Student: The target is a glutaredoxin family protein from Mycobacteriales: MPEITVYGRPGCGQCLATTQHLTRRGVPHAYVDVSADPAGVEVVTSLGYQALPVVVAGDVHWSGYRHTRLQRLAEIHATCPDLAVLEPAAIDYLAGDPDA

The starting antibody Fv is: VH: DVQLQESGPSLVKPSQTLSLTCSVTGDSILFQAWSWIRKFPGNRLEYMGYVYFEDRTYYNPSLKSRISITRDTSKNQYYLDLNSVTTEDTATYYCANDDREYWGQGTLVTVSA VL: DIVLTQSPATLSVTPGNSVSLSCRASQSIYHSLHWYQQKSHESPRLLIKFATVLHSGIPSRFSGSGSGTDFTLSINSVETEDFGMYFCQQSYSKSRTFGGGTKLEIK

Modelled complex:
Amino acid sequence: MPEITVYGRPGCGQCLATTQHLTRRGVPHAYVDVSADPAGVEVVTSLGYQALPVVVAGDVHWSGYRHTRLQRLAEIHATCPDLAVLEPAAIDYLAGDPDA
Amino acid sequence: DVQLQESGPSLVKPSQTLSLTCSVTGDSILFQAWSWIRKFPGNRLEYMGYVYFEDRTYYNPSLKSRISITRDTSKNQYYLDLNSVTTEDTATYYCANDDREYWGQGTLVTVSA
Amino acid sequence: DIVLTQSPATLSVTPGNSVSLSCRASQSIYHSLHWYQQKSHESPRLLIKFATVLHSGIPSRFSGSGSGTDFTLSINSVETEDFGMYFCQQSYSKSRTFGGGTKLEIK
């Protein structure tokens, strides 16, 4: 699994829901508080986002609490634990939007 | 240690609304997703839907116009309302977390005149 | 709408023998297939998640295999407590449909 990073801020309900989802499912991740880290703000804005949380998992990223994407990320973690880079099938699955 | 328990009527008349409560202990419902699932006579299971963070929901399209799943985080409970029931809605109703790791014991609801 | 077809509908086995239960999906569902056991008058019990991952507390005689459209639950050396219904369920789509079940019974 590539490193998973959650960019958030204090008082952000969706940020907490995102990190608790990952923690409950045993998915390792880093948390960056953008209110305390200017480099974190630069990452979020360079990806084109204006709202938090922002999740980055290798080449895939999104903003907001995305229940289905977090479930899919946990599935990939459970089934493909040794990969340093997401395989194309995993990227397609993770980036998919079954809610559309 | 998470526990779920269904409660509500065991008998409902046709055309009425079936209303069930799931009480959750051992964890807060605030940041998880919570499901309703039913088993018909003849052992067929049907996923009904779920409610999650910020009261967002998913409903099975076969039930979409009749189903409502809601929650009350202050009571740590979530609810099923199924409108306009018929005898075909007779089933055992289960609450479960969205990963289906924890299930309630199930409650049989009979729809009969 | 994703349809899961389980076969056989009923499987008779003598304790100590091994069995395999089939679940086939109407479209590719990646690894998003889960297996449950349900005994009479009990709630379903999660056995295998994501096709191959043994759930915590489940005996190692249970195993899952497959991906895409064809999935198998295997029980090595069936024990008397293993008799009951077995269901597969997909989580690839939000509909989370279940298969029709396989009854495992004593021969």
């Amino acid at each position: 699994m590539p490193e998973i990073t959650v960019y958030g801020r204090p008082g952000c309900g969706q940020c907490l829901a995102t990190t608790q989802h990952l923690t409950r499912r045993g998915v390792p991740h880093a948390y960056v508080d953008v209110s305390a880290d200017p480099a974190g703000v630069e990452v979020v804005t360079s990806l084109g986002y204006q709202a938090l949380p922002v999740v980055v998992a290798g080449d895939v990223h999104w903003s907001g609490y995305r229940h289905t994407r977090l479930q899919r990320l946990a599935e990939i973690h459970a089934t493909c634990p040794d990969l340093a880079v997401l395989e194309p099938a995993a990227i397609d699955y993770l980036a998919g939007d079954p809610d559309a | 240690d998470v526990q779920l328990q269904e409660s509500g009527p065991s008998l409902v008349k046709p055309s009425q609304t079936l209303s069930l409560t799931c009480s959750v202990t051992g964890d807060s419902i605030l940041f998880q997703a919570w499901s309703w699932i039913r088993k018909f006579p003849g052992n067929r299971l049907e996923y009904m839907g779920y409610v999650y963070f910020e009261d967002r929901t998913y409903y099975n399209p076969s039930l979409k116009s009749r189903i409502s799943i809601t929650r009350d985080t202050s009571k740590n409970q979530y609810y099923l309302d199924l409108n306009s029931v018929t005898t075909e809605d007779t089933a055992t109703y289960y609450c479960a977390n969205d990963d289906r790791e924890y299930w309630g014991q199930g409650t049989l609801v009979t729809v009969s005149a | 709408d994703i349809v899961l077809t389980q076969s056989p509908a009923t499987l008779s086995v003598t304790p100590g023998n091994s069995v395999s239960l089939s679940c086939r999906a109407s479209q590719s569902i990646y690894h998003s297939l889960h297996w449950y056991q349900q005994k009479s008058h009990e709630s379903p019990r999660l056995l295998i998640k994501f096709a191959t991952v043994l759930h915590s507390g489940i005996p190692s005689r249970f195993s899952g295999s497959g991906s895409g459209t064809d999935f198998t639950l295997s029980i090595n050396s069936v024990e008397t407590e293993d008799f009951g219904m077995y269901f597969c369920q997909q989580s690839y789509s939000k509909s989370r449909t279940f298969g029709g079940g396989t009854k495992l019974e004593i021969k």

Where is the site?

Tutor: It spans helical residues from Gly13 to Arg25 and His67 to Thr79, plus Ala90, Tyr93 and loop residues Tyr65, Pro98 and Asp99. Antibody residues are marked heavy or light and numbered sequentially along each chain; unmarked residues are the target's. All structures and outcomes here are computed predictions, not measurements. Each step is compared with the reference, the best design so far.

Student: What happens with light serine 32 to asparagine and light tyrosine 92 to tryptophan?

Tutor: Predicted binding is greatly reduced. In CDR-L1, light Ser32 hydrogen-bonds to Glu75 and Tyr93; in CDR-L3, light Tyr92 rests against Tyr93 and bonds through its backbone to Arg72. The variant has no reliable placement, perhaps because larger side chains crowd this patch.

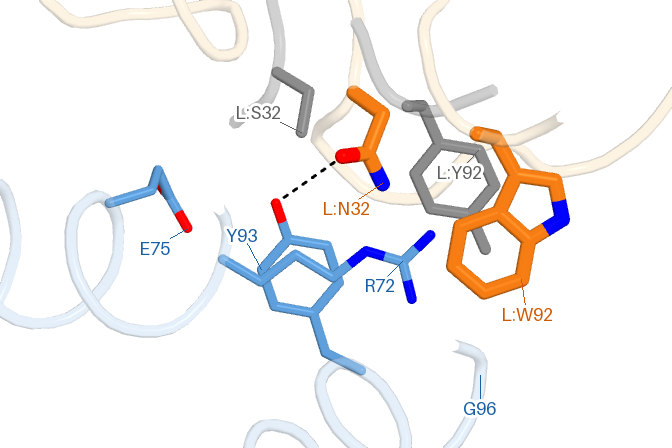
Light serine 32 to asparagine and tyrosine 92 to tryptophan near Arg72, Glu75 and Tyr93, with old side chains gray, new ones orange and target residues blue. Dashes in these pictures mark polar contacts in a single prediction; the discussion ignores those that don't recur across predictions.

Student: And heavy phenylalanine 31 to valine, with light phenylalanine 50 to lysine?

Tutor: Again, predicted binding is sharply reduced. Heavy Phe31 in CDR-H1 covers Leu16, Ala17 and Gln20, while light Phe50 in CDR-L2 covers Glu75, Ala78 and Thr79. Without these rings the docking is uncertain, though either swap could be responsible.

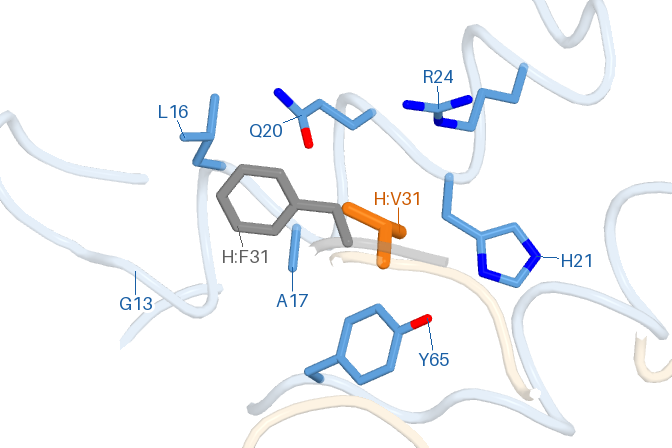
Heavy phenylalanine 31 to valine near Leu16, Ala17 and Gln20.

Student: What about heavy tyrosine 52 to phenylalanine and light arginine 96 to asparagine?

Tutor: Predicted binding is reduced. Heavy Phe52 in CDR-H2 keeps the packing against Tyr65 and His67. However, the shorter light Asn96 in CDR-L3 loses the hydrogen bond to Gln71, and heavy Asp99 loses its salt bridge with Arg25. Those polar losses may explain it.

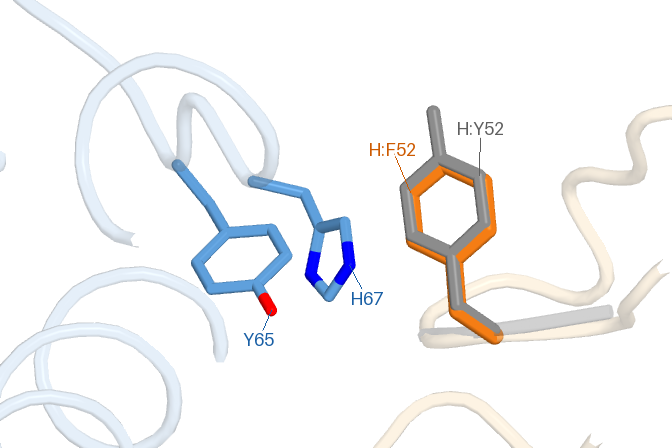
Heavy tyrosine 52 to phenylalanine beside Tyr65 and His67.

Student: Heavy glutamate 54 to tyrosine, with light phenylalanine 50 to isoleucine?

Tutor: This step leaves predicted binding much reduced, with no dependable pose. Heavy Glu54 in CDR-H2 hydrogen-bonds to Gln14, which a bulky tyrosine may not manage, and branched isoleucine may be a poor substitute for the flat light Phe50.

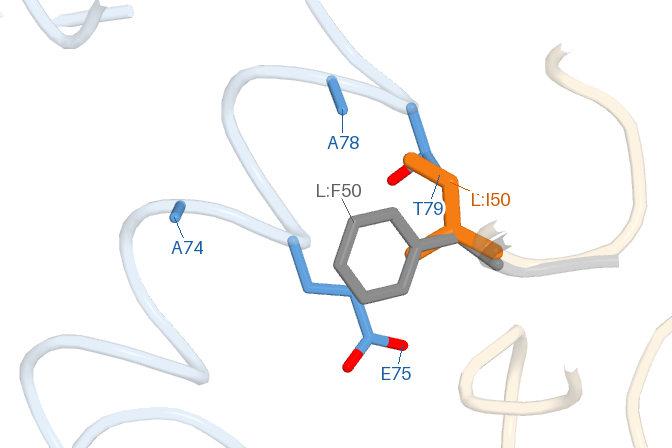
Light phenylalanine 50 to isoleucine, overlaid on the earlier pose near Glu75, Ala78 and Thr79.

Student: How do heavy phenylalanine 53 to glutamine and light tyrosine 30 to asparagine fare?

Tutor: Predicted binding is greatly reduced. Heavy Phe53 in CDR-H2 lies over Gly13, Gln14 and Ala17, where small residues leave room for a ring. Light Tyr30 in CDR-L1 meets Glu75 and Tyr93. With amides replacing both, no convincing complex emerges.

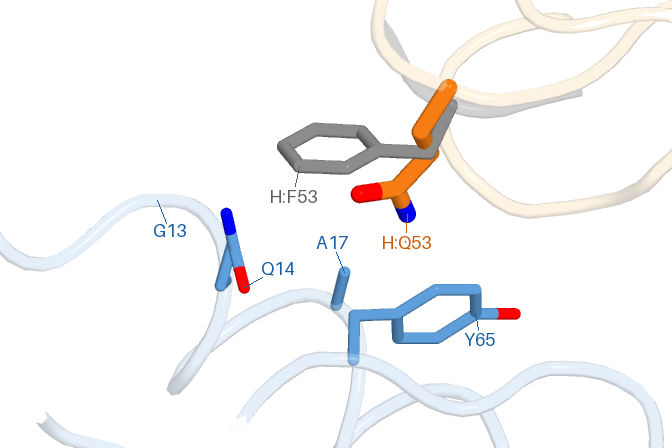
Heavy phenylalanine 53 to glutamine, overlaid on the earlier pose near Gly13, Gln14 and Ala17.

Student: Suppose it is heavy phenylalanine 53 to valine and light tyrosine 30 to isoleucine.

Tutor: Here too predicted binding is steeply reduced, and the placement is unreliable. Hydrophobicity alone seems insufficient; at least one position probably needs a ring's breadth.

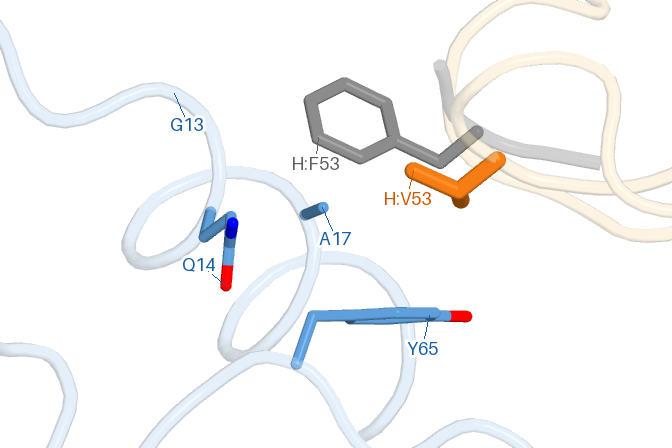
Heavy phenylalanine 53 to valine near Gly13, Gln14 and Ala17.

Student: What of heavy phenylalanine 31 to alanine and heavy aspartate 98 to glutamate?

Tutor: Predicted binding is improved, and this pair becomes the reference. In CDR-H3, heavy Glu98 keeps the hydrogen bonds to His67 and Gln71 and adds salt bridges with Arg24 and Arg25, plausibly through its longer reach. Heavy Ala31 gives up the ring's packing but gains a backbone hydrogen bond to Arg24, so that ring is not indispensable.

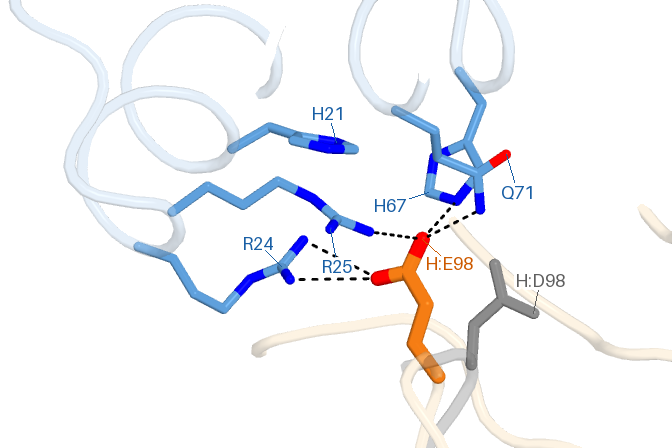
Heavy aspartate 98 to glutamate among Arg24, Arg25, His67 and Gln71.

Student: Then heavy alanine 31 to phenylalanine, with heavy glutamine 32 to glutamate?

Tutor: The reference moves to this design, since predicted binding is improved. The restored ring covers Leu16, Ala17 and Gln20. Heavy Glu32 in CDR-H1 still leans on Arg24 and adds a salt bridge with Arg25, while heavy Asp27 replaces heavy Glu98 as Arg24's partner. Both packing and charge pairing may contribute.

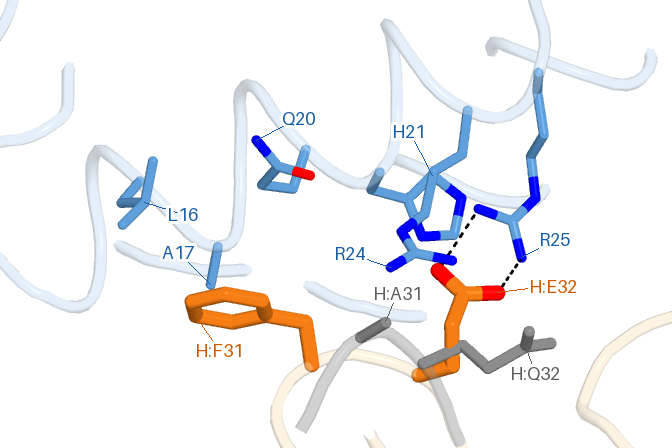
Heavy alanine 31 to phenylalanine and glutamine 32 to glutamate near Leu16, Gln20, Arg24 and Arg25, with the old binder overlaid on the new pose.

Student: What do light serine 32 to glycine and light phenylalanine 50 to glutamine do?

Tutor: They leave predicted binding heavily reduced, without a trustworthy pose. Glycine lacks the hydrogen-bonding hydroxyl and glutamine lacks the ring, so Glu75 probably loses support from both neighbours.

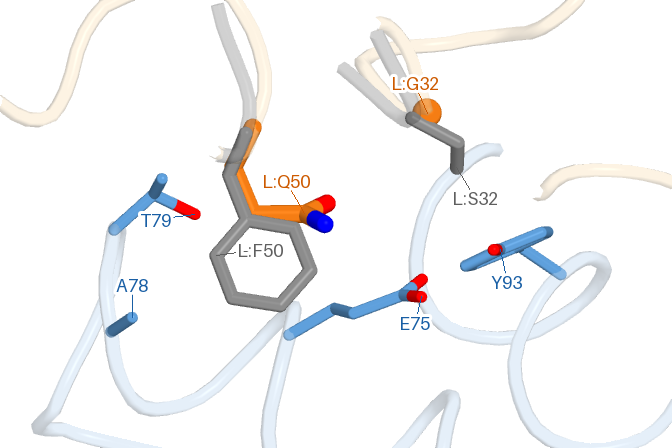
Light serine 32 to glycine and phenylalanine 50 to glutamine near Glu75, Thr79 and Tyr93.

Student: And heavy glutamate 32 to glutamine, with light lysine 94 to glycine?

Tutor: Predicted binding is reduced. Neutral heavy Gln32 still touches Arg24 but cannot form the Arg25 salt bridge. Heavy Glu98 takes over Arg24 from heavy Asp27 and loses its bonds to His67 and Gln71. In CDR-L3, light Lys94 lies against Asp99, which glycine only grazes. Charge seems useful, though both swaps remove one.

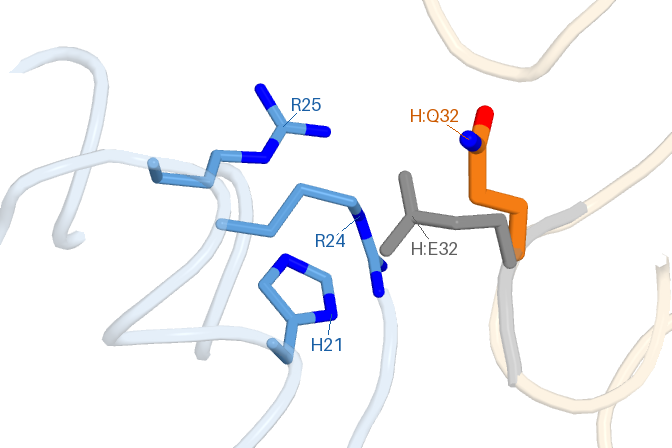
Heavy glutamate 32 to glutamine near His21, Arg24 and Arg25.

Student: Heavy glutamate 98 to tyrosine, plus light lysine 94 to histidine?

Tutor: With these, predicted binding is reduced. Heavy Tyr98 sits against His67 and Gln71 but forfeits the hydrogen bonds to them and the Arg25 salt bridge. Light His94 contacts Pro98 and Asp99, while some CDR-L1 contacts with Glu75 disappear. Packing apparently does not make up for the polar network.

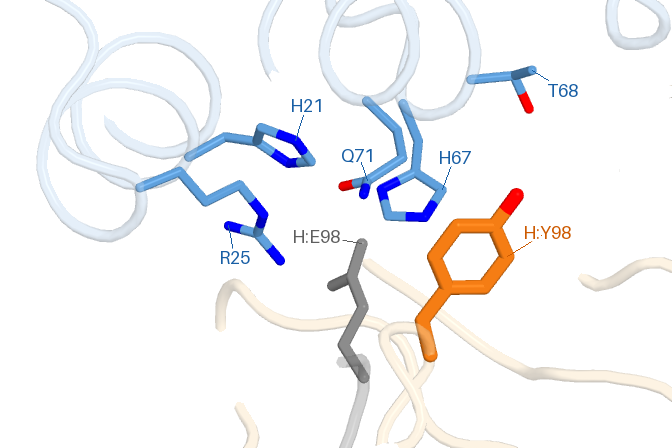
Heavy glutamate 98 to tyrosine near Arg25, His67 and Gln71.

Student: What about heavy phenylalanine 53 to glycine and light serine 32 to asparagine?

Tutor: Predicted binding is drastically reduced, and the docking is unresolved. Glycine removes a ring that now also reaches Tyr65, and asparagine may fit poorly between Glu75 and Tyr93. Their effects cannot be separated.

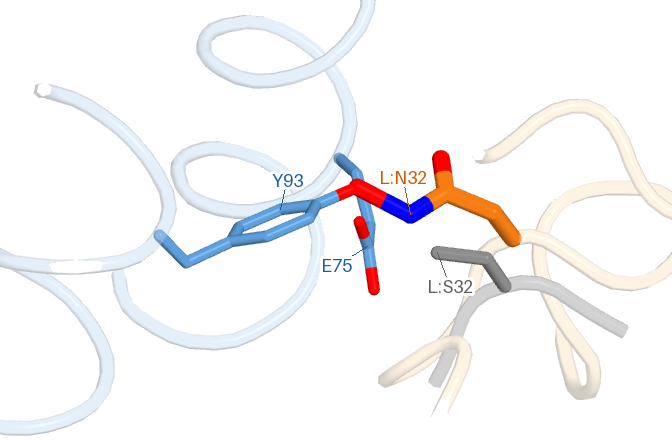
Light serine 32 to asparagine beside Glu75 and Tyr93.

Student: How about heavy tyrosine 52 to glutamate and light arginine 96 to leucine?

Tutor: Predicted binding is essentially unchanged, so the reference stays. Heavy Glu52 leaves Tyr65 but hydrogen-bonds to His67, and heavy Glu98 switches from His67 to His21. Light Leu96 loses the Gln71 bond, while heavy Glu54 regains Gln14. Gains may offset losses, which suggests that neither original side chain is essential.

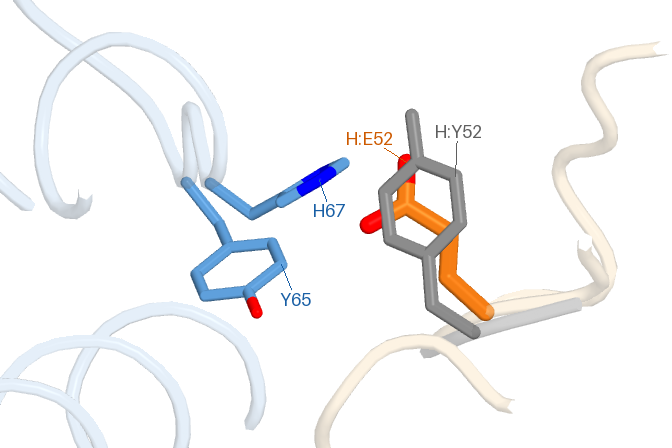
Heavy tyrosine 52 to glutamate beside Tyr65 and His67.

Student: And heavy tyrosine 52 to leucine, with light threonine 52 to lysine?

Tutor: Predicted binding is improved, making this the reference. Heavy Leu52 keeps the packing against Tyr65 and His67, heavy Arg56 settles against Tyr65, and heavy Glu54 bonds to Gln14. In CDR-L2, light Thr52 has no lasting contact, whereas the longer lysine reaches Thr79. Either swap could supply the gain.

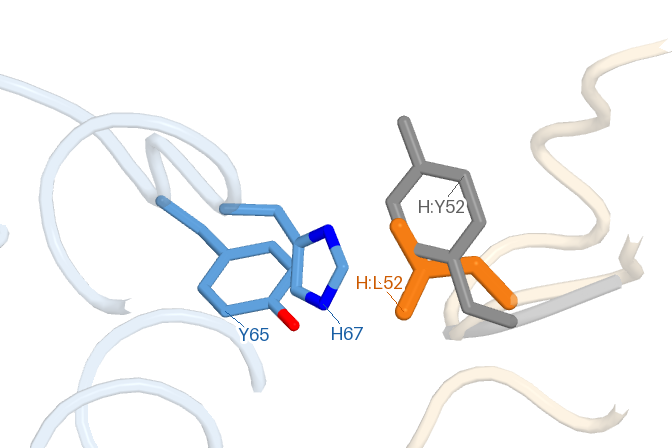
Heavy tyrosine 52 to leucine beside Tyr65 and His67.

Student: What happens with light serine 32 to phenylalanine and light valine 53 to isoleucine?

Tutor: Predicted binding is greatly reduced. Light Phe32 presses against Arg72, Glu75 and Tyr93, but the hydrogen bonds are gone. Light Ile53 in CDR-L2 meets Ala78 more fully than valine, yet light Tyr30 leaves Glu75 and light Lys52 leaves Thr79. The bulky ring probably disturbs its neighbours.

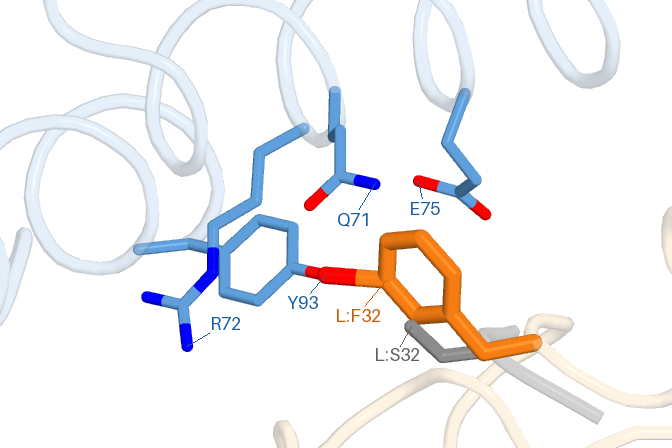
Light serine 32 to phenylalanine near Arg72, Glu75 and Tyr93.

Student: Light serine 32 to aspartate, with light serine 93 to leucine?

Tutor: This step leaves predicted binding reduced. Light Asp32 keeps a hydrogen bond to Tyr93 but puts negative charge beside Glu75, which likely repels it. Light His31 rearranges its bonding to Glu75 and loses Thr79. In CDR-L3, light Ser93 only brushes Asp99, and leucine finds no stable partner.

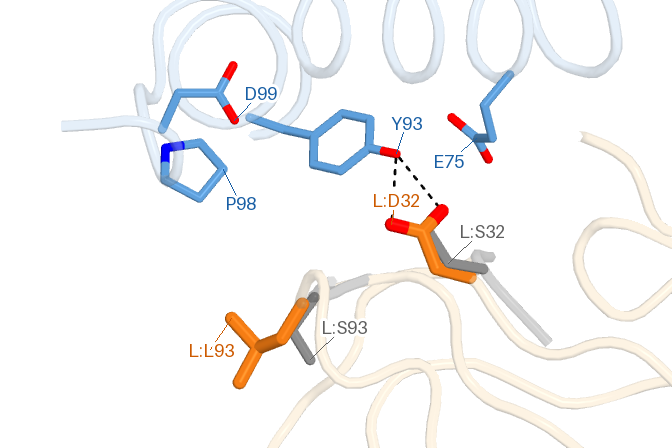
Light serine 32 to aspartate and serine 93 to leucine near Glu75, Tyr93, Pro98 and Asp99.

Student: Which design is best overall?

Tutor: The one carrying heavy Glu32, heavy Leu52, heavy Glu98 and light Lys52, with heavy Phe31 restored. Its predicted binding is greatly improved over the start, and its modelled interface is confident.

Its sequence is: VH: DVQLQESGPSLVKPSQTLSLTCSVTGDSILFEAWSWIRKFPGNRLEYMGYVLFEDRTYYNPSLKSRISITRDTSKNQYYLDLNSVTTEDTATYYCANEDREYWGQGTLVTVSA VL: DIVLTQSPATLSVTPGNSVSLSCRASQSIYHSLHWYQQKSHESPRLLIKFAKVLHSGIPSRFSGSGSGTDFTLSINSVETEDFGMYFCQQSYSKSRTFGGGTKLEIK

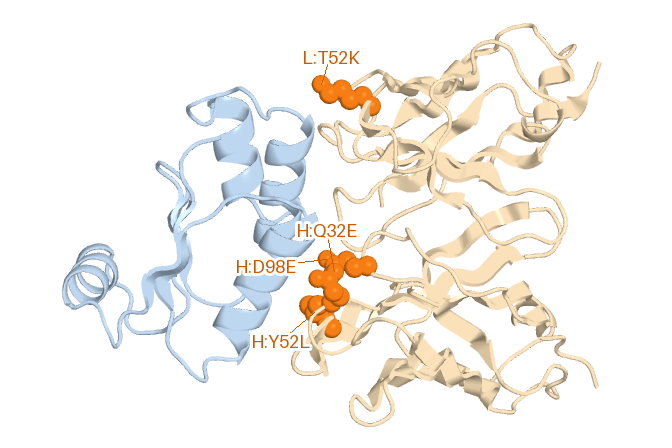
The whole final complex, with the target pale blue, the binder pale orange and side chains that differ from the start as orange spheres.

Student: So what does this target want from a binder?

Tutor: The predictions favor acidic side chains facing Arg24 and Arg25: heavy Asp27, Glu32, Glu98 and Asp99, with heavy Glu98 also bonding to His67 and Gln71. They favor rings against the helices at heavy Phe53, light Tyr30 and light Phe50, and less strictly heavy Phe31. Beside Glu75 and Tyr93, they favor the small hydroxyl side chain of light Ser32. Heavy position 52 is more tolerant, with leucine sufficient for packing, and a lysine at light 52 can reach Thr79.

Since every swap comes paired, individual roles remain inferences. Still, the predictions argue against stripping those rings, removing acids near the arginines, or putting bulk or negative charge at light position 32.